# Minibinder mutations against a Mucilaginibacter DUF4890 domain-containing protein

Target, the DUF4890 domain-containing protein from Mucilaginibacter: MKKILLMITMVLGISVLAQAQNKDRQKHNPQQRAQHVSVMLQKKLNLSADQTAKVNTILLAQATQMDSLKANKAGDKKANREAFKTQLQKTDGQLAAVFTAEQNKTYSAFKAQMKEKFKGGRGKSMAHNRRGDMKNPAQRADHMTGMLQKKLNLDAAQSAKVKAIFVARATQVDSLKAKNPGDRKANHAAFKALRQDTDKQLQAVLTADQQKAYADLKAKMKEHHKAKRDSLNAPKAG

Starting binder: SSPLERAIERNEQLLYIMSHLYFEDGATLDELRDFFLRETAGETDPEIIRVGREMLESHLRDLRDIFED

Predicted starting complex, target first:
């Protein structure tokens, strides 16, 4: 109780000071940035009060270095990149020393999950999420069913059939990944065949007008994905 | 904490991860923008959306100004 009150008092004091600085400069200060990340890590890792204070100090040092590099606008950009990359490595090492083994495992899993979410958007079909974003086949199937129900105006009988198709697909995707974990080439042909089979099953449920709308939807998604990829991979125009 | 304060905390979490994506995974500024917008796409409160947009663009501007030619 007393330690929690002391932390609340310190946080309130920091917040008052940060508000005054923000009013004067109209900018988010490094203390607030470090505090927000510290609170996030506290919640995710169940940090003790002592761990949270140490994390805040570590993150404040990183935020302060960013602001120092920002203030030196004439600095060497390559040197700045290497300096801050080194700071990130130092910060992660210092955090690992504060965390228990179980907390470190959770922190690594969190970062890996976020990297998977990032990669999933990088080279993937539009609204189709990777498994890491939706935890089980039924949730993935509900998401896809809801999208098609809205876009194609499915009735209740059609929606039930479409959901069953997407549940089976999601289960088969999980099975294929379990057979060849991490082998992208072995899975590519199997996923392509599964997509084609899923499309065939969907067309059997849809009316002729809905089939046309589904084809248009797929074409729009394909064009959007291609345009995004081309923009990201295009060489700079001379 | 208020809904806005919780959104700011979530946004700072994303910006923290985006620094690792930028320096460790070679993410471009456009890829980072898309990532942030996807992860915050569920927001419906216009003030929360506006604050998030300001935080995002300020962060990307800093990355560009400090680290890119």
């Amino acid at each position: 109780m007393k330690k929690i009150l002391l932390m609340i008092t310190m946080v309130l004091g920091i917040s008052v000071l940060a508000q005054a600085q923000n009013k004067d400069r109209q900018k988010h200060n490094p203390q607030q940035r470090a505090q927000h990340v510290s609170v996030m890590l506290q919640k995710k890792l169940n940090l003790s009060a002592d761990q949270t204070a140490k994390v805040n100090t570590i993150l404040l040092a990183q935020a302060t270095q960013m602001d120092s590099l920002k203030a030196n606008k004439a600095g060497d950009k390559k040197a700045n990149r290497e300096a801050f990359k080194t700071q990130l490595q130092k910060t992660d090492g210092q955090l690992a020393a504060v965390f228990t083994a179980e907390q470190n495992k959770t922190y690594s899993a969190f970062k890996a999950q976020m990297k998977e979410k990032f990669k999933g958007g990088r080279g993937k079909s539009m609204a189709h999420n990777r498994r890491g974003d939706m935890k089980n086949p039924a949730q993935r199937a509900d998401h896809m069913t809801g999208m098609l129900q809205k876009k194609l105006n499915l009735d209740a009988a059609q929606s039930a059939k479409v959901k069953a198709i997407f549940v089976a697909r999601a289960t088969q995707v999980d099975s294929l990944k379990a057979k060849n974990p991490g082998d992208r080439k072995a899975n590519h042909a199997a996923f392509k065949a599964l997509r084609q089979d899923t499309d065939k099953q969907l067309q059997a449920v849809l009316t002729a007008d809905q089939q046309k709308a589904y084809a248009d939807l797929k074409a729009k998604m394909k064009e959007h994905h291609k345009a995004k990829r081309d923009s990201l991979n295009a060489p700079k125009a001379g | 904490s208020s809904p806005l304060e919780r959104a700011i905390e979530r946004n700072e979490q994303l910006l923290y991860i985006m620094s690792h994506l930028y320096f460790e995974d070679g993410a471009t500024l456009d890829e980072l923008r898309d990532f942030f917008l996807r992860e915050t796409a569920g927001e419906t409160d216009p003030e929360i959306i506006r604050v998030g947009r300001e935080m995002l663009e300020s962060h990307l501007r800093d990355l560009r100004d400090i680290f890119e030619d």

All structures and outcomes here are computed predictions, with nothing measured in the laboratory.

## Step 1: H20->Q

H20->Q ranks about level with the starting design, which remains the reference. In the binder's first helix, H20 hydrogen-bonds to target D92, whereas glutamine only grazes target Y107 and K111. The pose shifts, and binder E24 loses its salt bridge to target K115. Both polar links appear dispensable.

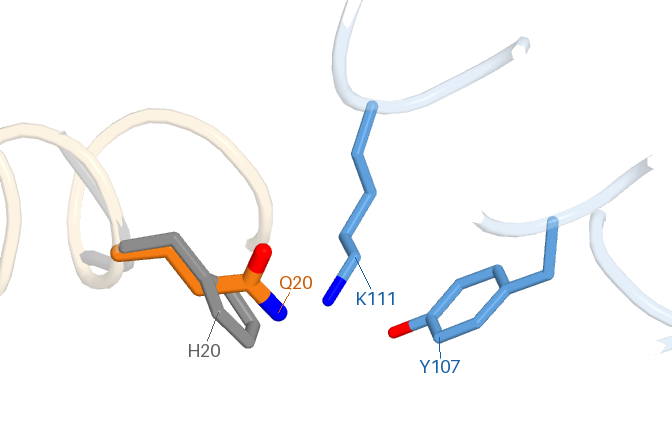
H20->Q near target Y107 and K111, with the old binder laid onto the new pose, the old side chain gray, the new one orange and target residues blue. The close-ups each come from a single predicted structure, whose polar contacts are dashed; the discussion ignores those that don't recur across predictions.

## Step 2: E9->Q/Y16->F

E9->Q/Y16->F is a better predicted binder and becomes the reference. Both sites lie in helix 1. Position 9 trades a salt bridge with target K43 for packing on H36 and M40. Position 16 loses its hydrogen bond to target Y107 but stays against V37 and L59. In the shifted pose, binder D25 gains a backbone hydrogen bond to target R122. Less polar side chains may suit this partly hydrophobic surface, though neither mutation can be credited alone.

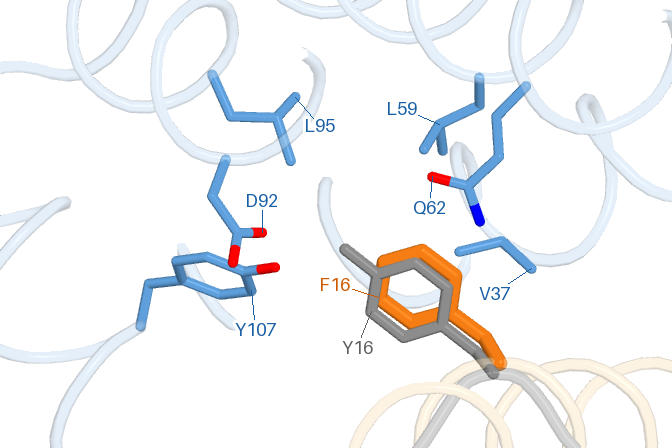
Y16->F among target V37, L59 and Y107.

## Step 3: R10->Q/E39->R

The calculation disfavors R10->Q/E39->R. Binder R10 only brushes target M40, and glutamine makes no lasting contact. In helix 2, E39 forms a salt bridge with target K117, so arginine puts like charges together. Repulsion is a plausible cause, but the two mutations are not separated. The binder also moves, losing the packing of its I8 on target H36 and its Q9 on M40.

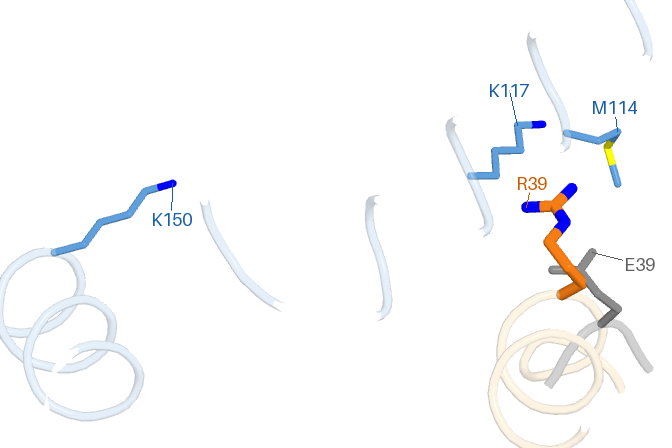
E39->R beside target M114 and K117.

## Step 4: I17->W/D34->Q

Predicted binding is weaker with I17->W/D34->Q. Binder I17, in helix 1, rests on target F110 and M114; tryptophan keeps M114 but exchanges F110 for Y107 and K111. Position 34, in helix 2, loses a marginal contact with target S125. Binder H20 and E24 engage target K111, while I8 and R38 lose contacts. The indole may be too bulky here, although it is not tested alone.

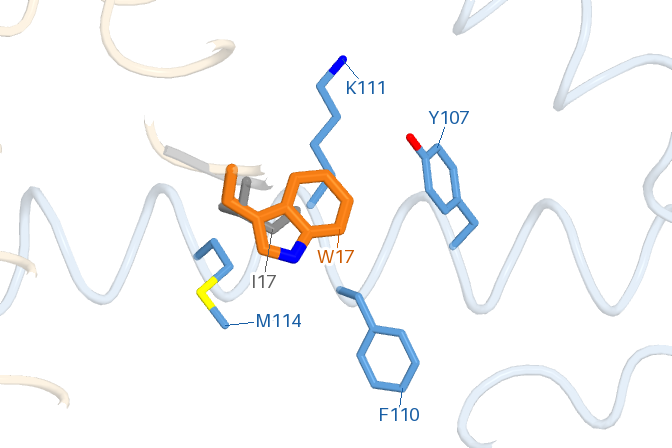
I17->W with target Y107, F110, K111 and M114.

## Step 5: E31->A/D69->Y

E31->A/D69->Y ranks below the reference. In helix 2, alanine still touches target F118 but gives up the salt bridge and packing of E31 with R122. At the binder's C terminus, tyrosine adds target K78 to an existing K77 contact. The pose changes, and binder I8, Q9 and Q13 each lose packing despite new contacts elsewhere. The missing charge pair may contribute, but its share is unresolved.

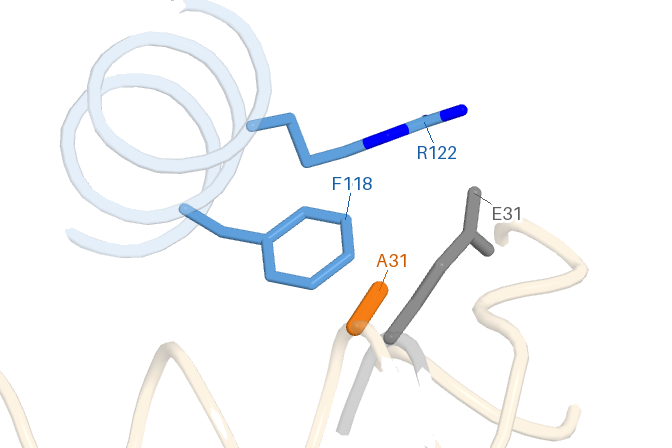
E31->A next to target F118 and R122.

## Step 6: E54->V

E54->V makes no appreciable difference to the ranking and is not retained. This helix 3 glutamate scarcely reaches target K23, and valine has no stable partner, consistent with a peripheral position.

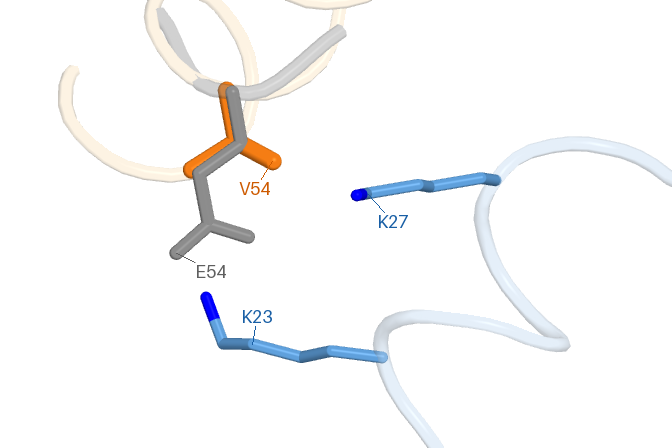
E54->V near target K23 and K27.

## Step 7: L21->I

L21->I gives a poorer predicted binder. Late in helix 1, leucine lies against target K115 and F118, while isoleucine reaches only F118. The pose shifts, and binder I8, Q9 and D25 lose contacts. Branching closer to the backbone may alter how the helix seats.

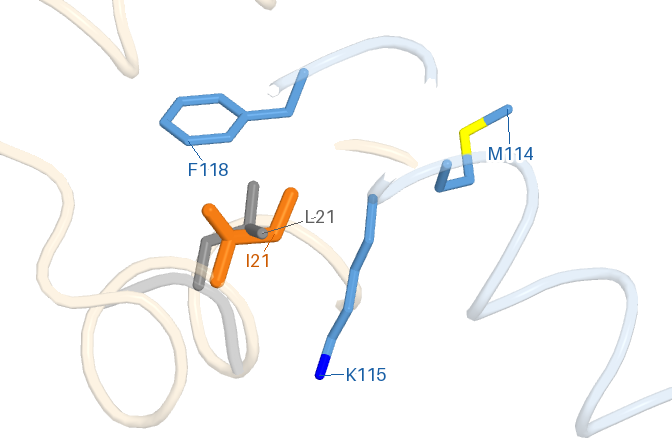
L21->I with target M114, K115 and F118.

## Step 8: L21->F

L21->F also ranks lower. Phenylalanine keeps target K115 and F118 and adds M114, yet the binder shifts, again pulling its I8 off target H36 and its Q9 off M40. Both replacements are hydrophobic, which suggests that leucine's shape matters more than added contact.

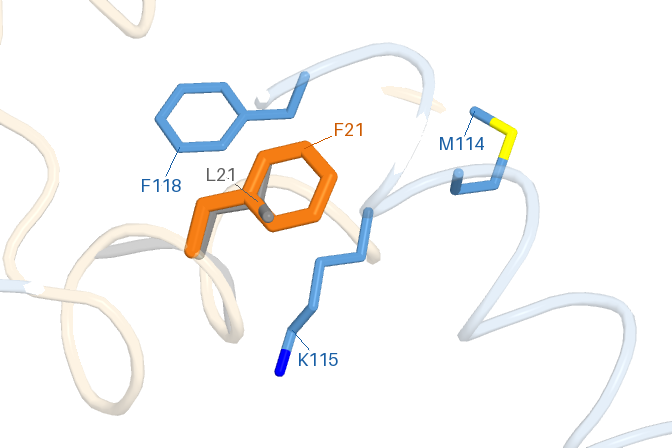
L21->F with target M114, K115 and F118, the old binder laid onto the new pose.

## Step 9: A27->I

Predicted binding is far weaker with A27->I. Both side chains touch target F118 from the loop after helix 1. The pose moves, however, and binder I8, Q9 and H20 lose their hold on target H36, M40 and D92, respectively. The space beside F118 probably cannot take a larger, branched residue without displacing the binder.

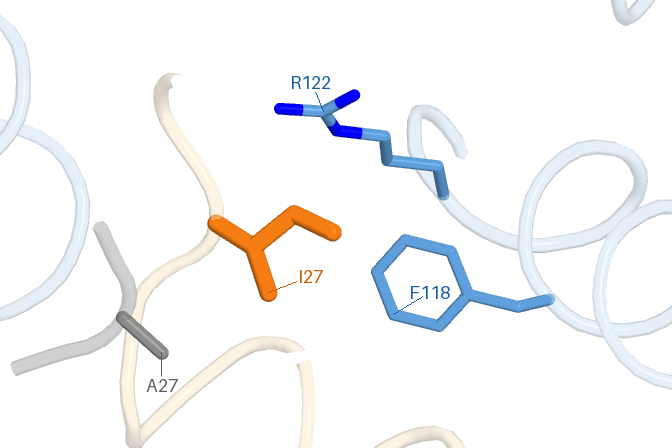
A27->I beside target F118 and R122.

## Step 10: F16->A

F16->A ranks about the same as the reference, which keeps F16. The binder's ring packs on target V37 and L59, whereas alanine barely reaches V37. This packing therefore seems to add little.

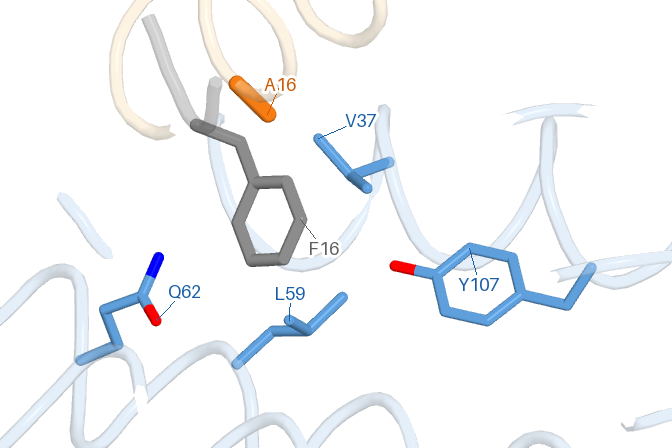
F16->A among target V37, L59, Q62 and Y107.

## Step 11: F16->L/E54->Y

The calculation is largely indifferent to F16->L/E54->Y, and neither is kept. Leucine only skims target V37, L59 and Q62, and tyrosine, like valine before it, finds no steady partner. As the pose shifts, binder H20 exchanges its bond to target D92 for packing on L88. Both mutated sites again look tolerant.

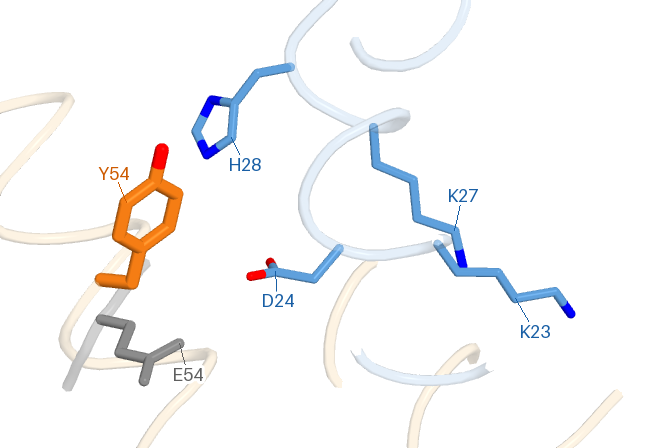
E54->Y near target K23, D24, K27 and H28.

## Step 12: D34->Q/R38->W

D34->Q/R38->W is disfavored by the calculation. In helix 2, R38 hydrogen-bonds to the backbone of target K117 and packs on G121; tryptophan does neither, just grazing K124. Position 34 loses its faint contact with target S125, and the shifted binder's Q9 leaves target M40. Losing the arginine's bond is a plausible cause, but D34->Q occurs in step 4 too and cannot be excluded.

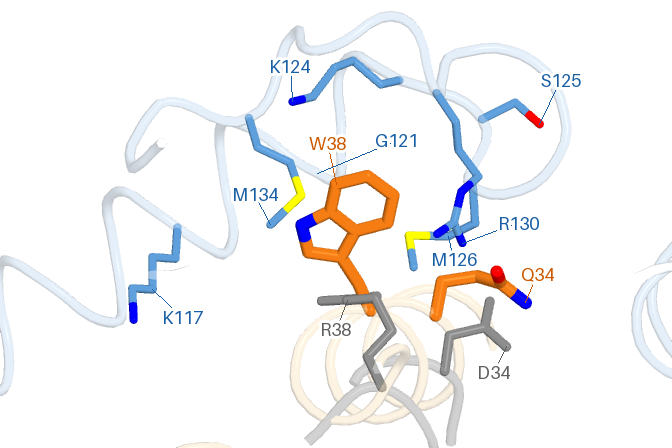
D34->Q/R38->W near target K117, G121, K124 and S125.

## Step 13: E68->L

E68->L leaves predicted binding essentially unchanged and is not adopted. In the binder's tail, glutamate lightly touches target K77 and R81, and leucine only K77. A shift in pose gives binder G26 a backbone hydrogen bond to target R122, without evident benefit.

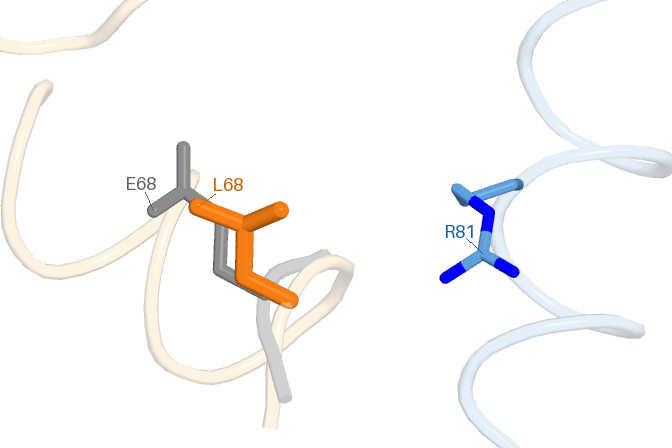
E68->L near target R81.

## Step 14: A41->W

A41->W is a poorer predicted binder. Neither side chain steadily contacts the target from this loop after helix 2, so local contacts do not explain the result. The effect may be indirect: in the altered pose, binder Y22 engages target R81, F67 loses its backbone hydrogen bond to that arginine, and Q9 comes off target M40.

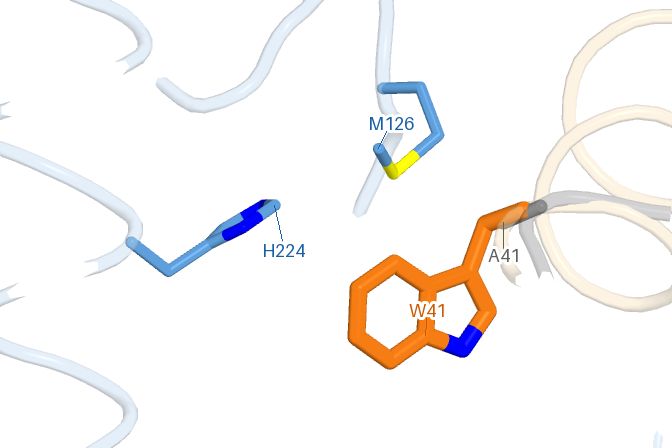
A41->W with target M126 and H224.

## Step 15: Q13->L

Q13->L ranks higher and becomes the reference. In helix 1, leucine preserves glutamine's packing on target M40 and F110 and adds K44. A nonpolar side chain likely suits the methionine, the aromatic ring and the lysine's aliphatic stem better than an amide does. The pose shifts and binder G26 bonds to target R122, but that bond also forms in step 13 without a gain.

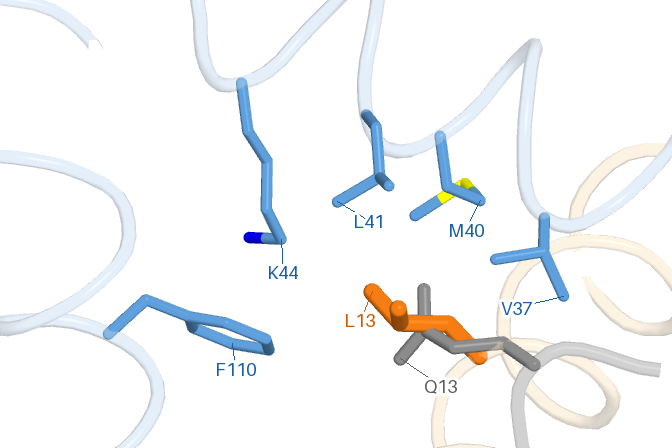
Q13->L among target V37, M40, L41, K44 and F110.

## What the predictions favor against this target

The best design carries E9->Q/Q13->L/Y16->F. It ranks far above the start, and its interface is predicted with confidence.

Final binder: SSPLERAIQRNELLLFIMSHLYFEDGATLDELRDFFLRETAGETDPEIIRVGREMLESHLRDLRDIFED

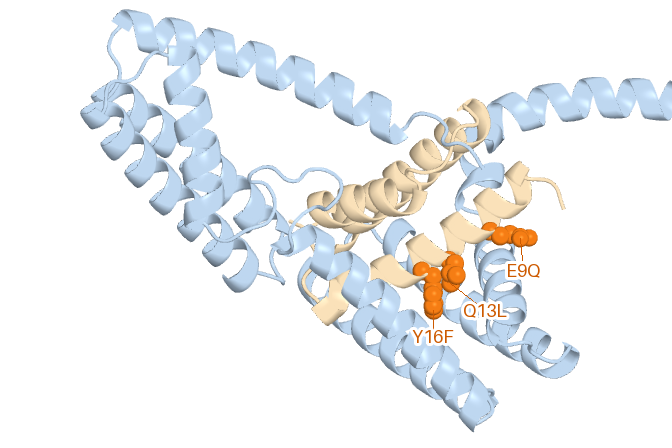
The final complex, with the target pale blue, the binder pale orange and side chains that differ from the start as orange spheres.

The predictions favor a well-seated first helix, with binder I8 on target H36, Q9 on H36 and M40, and leucine at 13 against M40 and F110. Every lower-ranking variant loses the I8–H36 contact, the Q9–M40 contact or both, although this may be a symptom of poor fit. Around target F110, M114 and F118, the preferred binder residues are the moderately sized I17 and L21 and a small alanine at 27.

The acidic binder residues E31 and E39 pair with target R122 and K117, and R38 bonds to the K117 backbone. Keeping them is favored, though each is changed only in a double mutant. Binder F23, F35, I66 and F67 provide hydrophobic packing, and D25 and D62 form salt bridges, but none is tested. Binder positions 16, 20, 54 and 68 tolerate the substitutions tried.

The calculations argue against extra bulk at binder position 27, isoleucine or phenylalanine at 21, tryptophan at 41 and, less certainly, tryptophan at 17 or a positive charge facing target K117.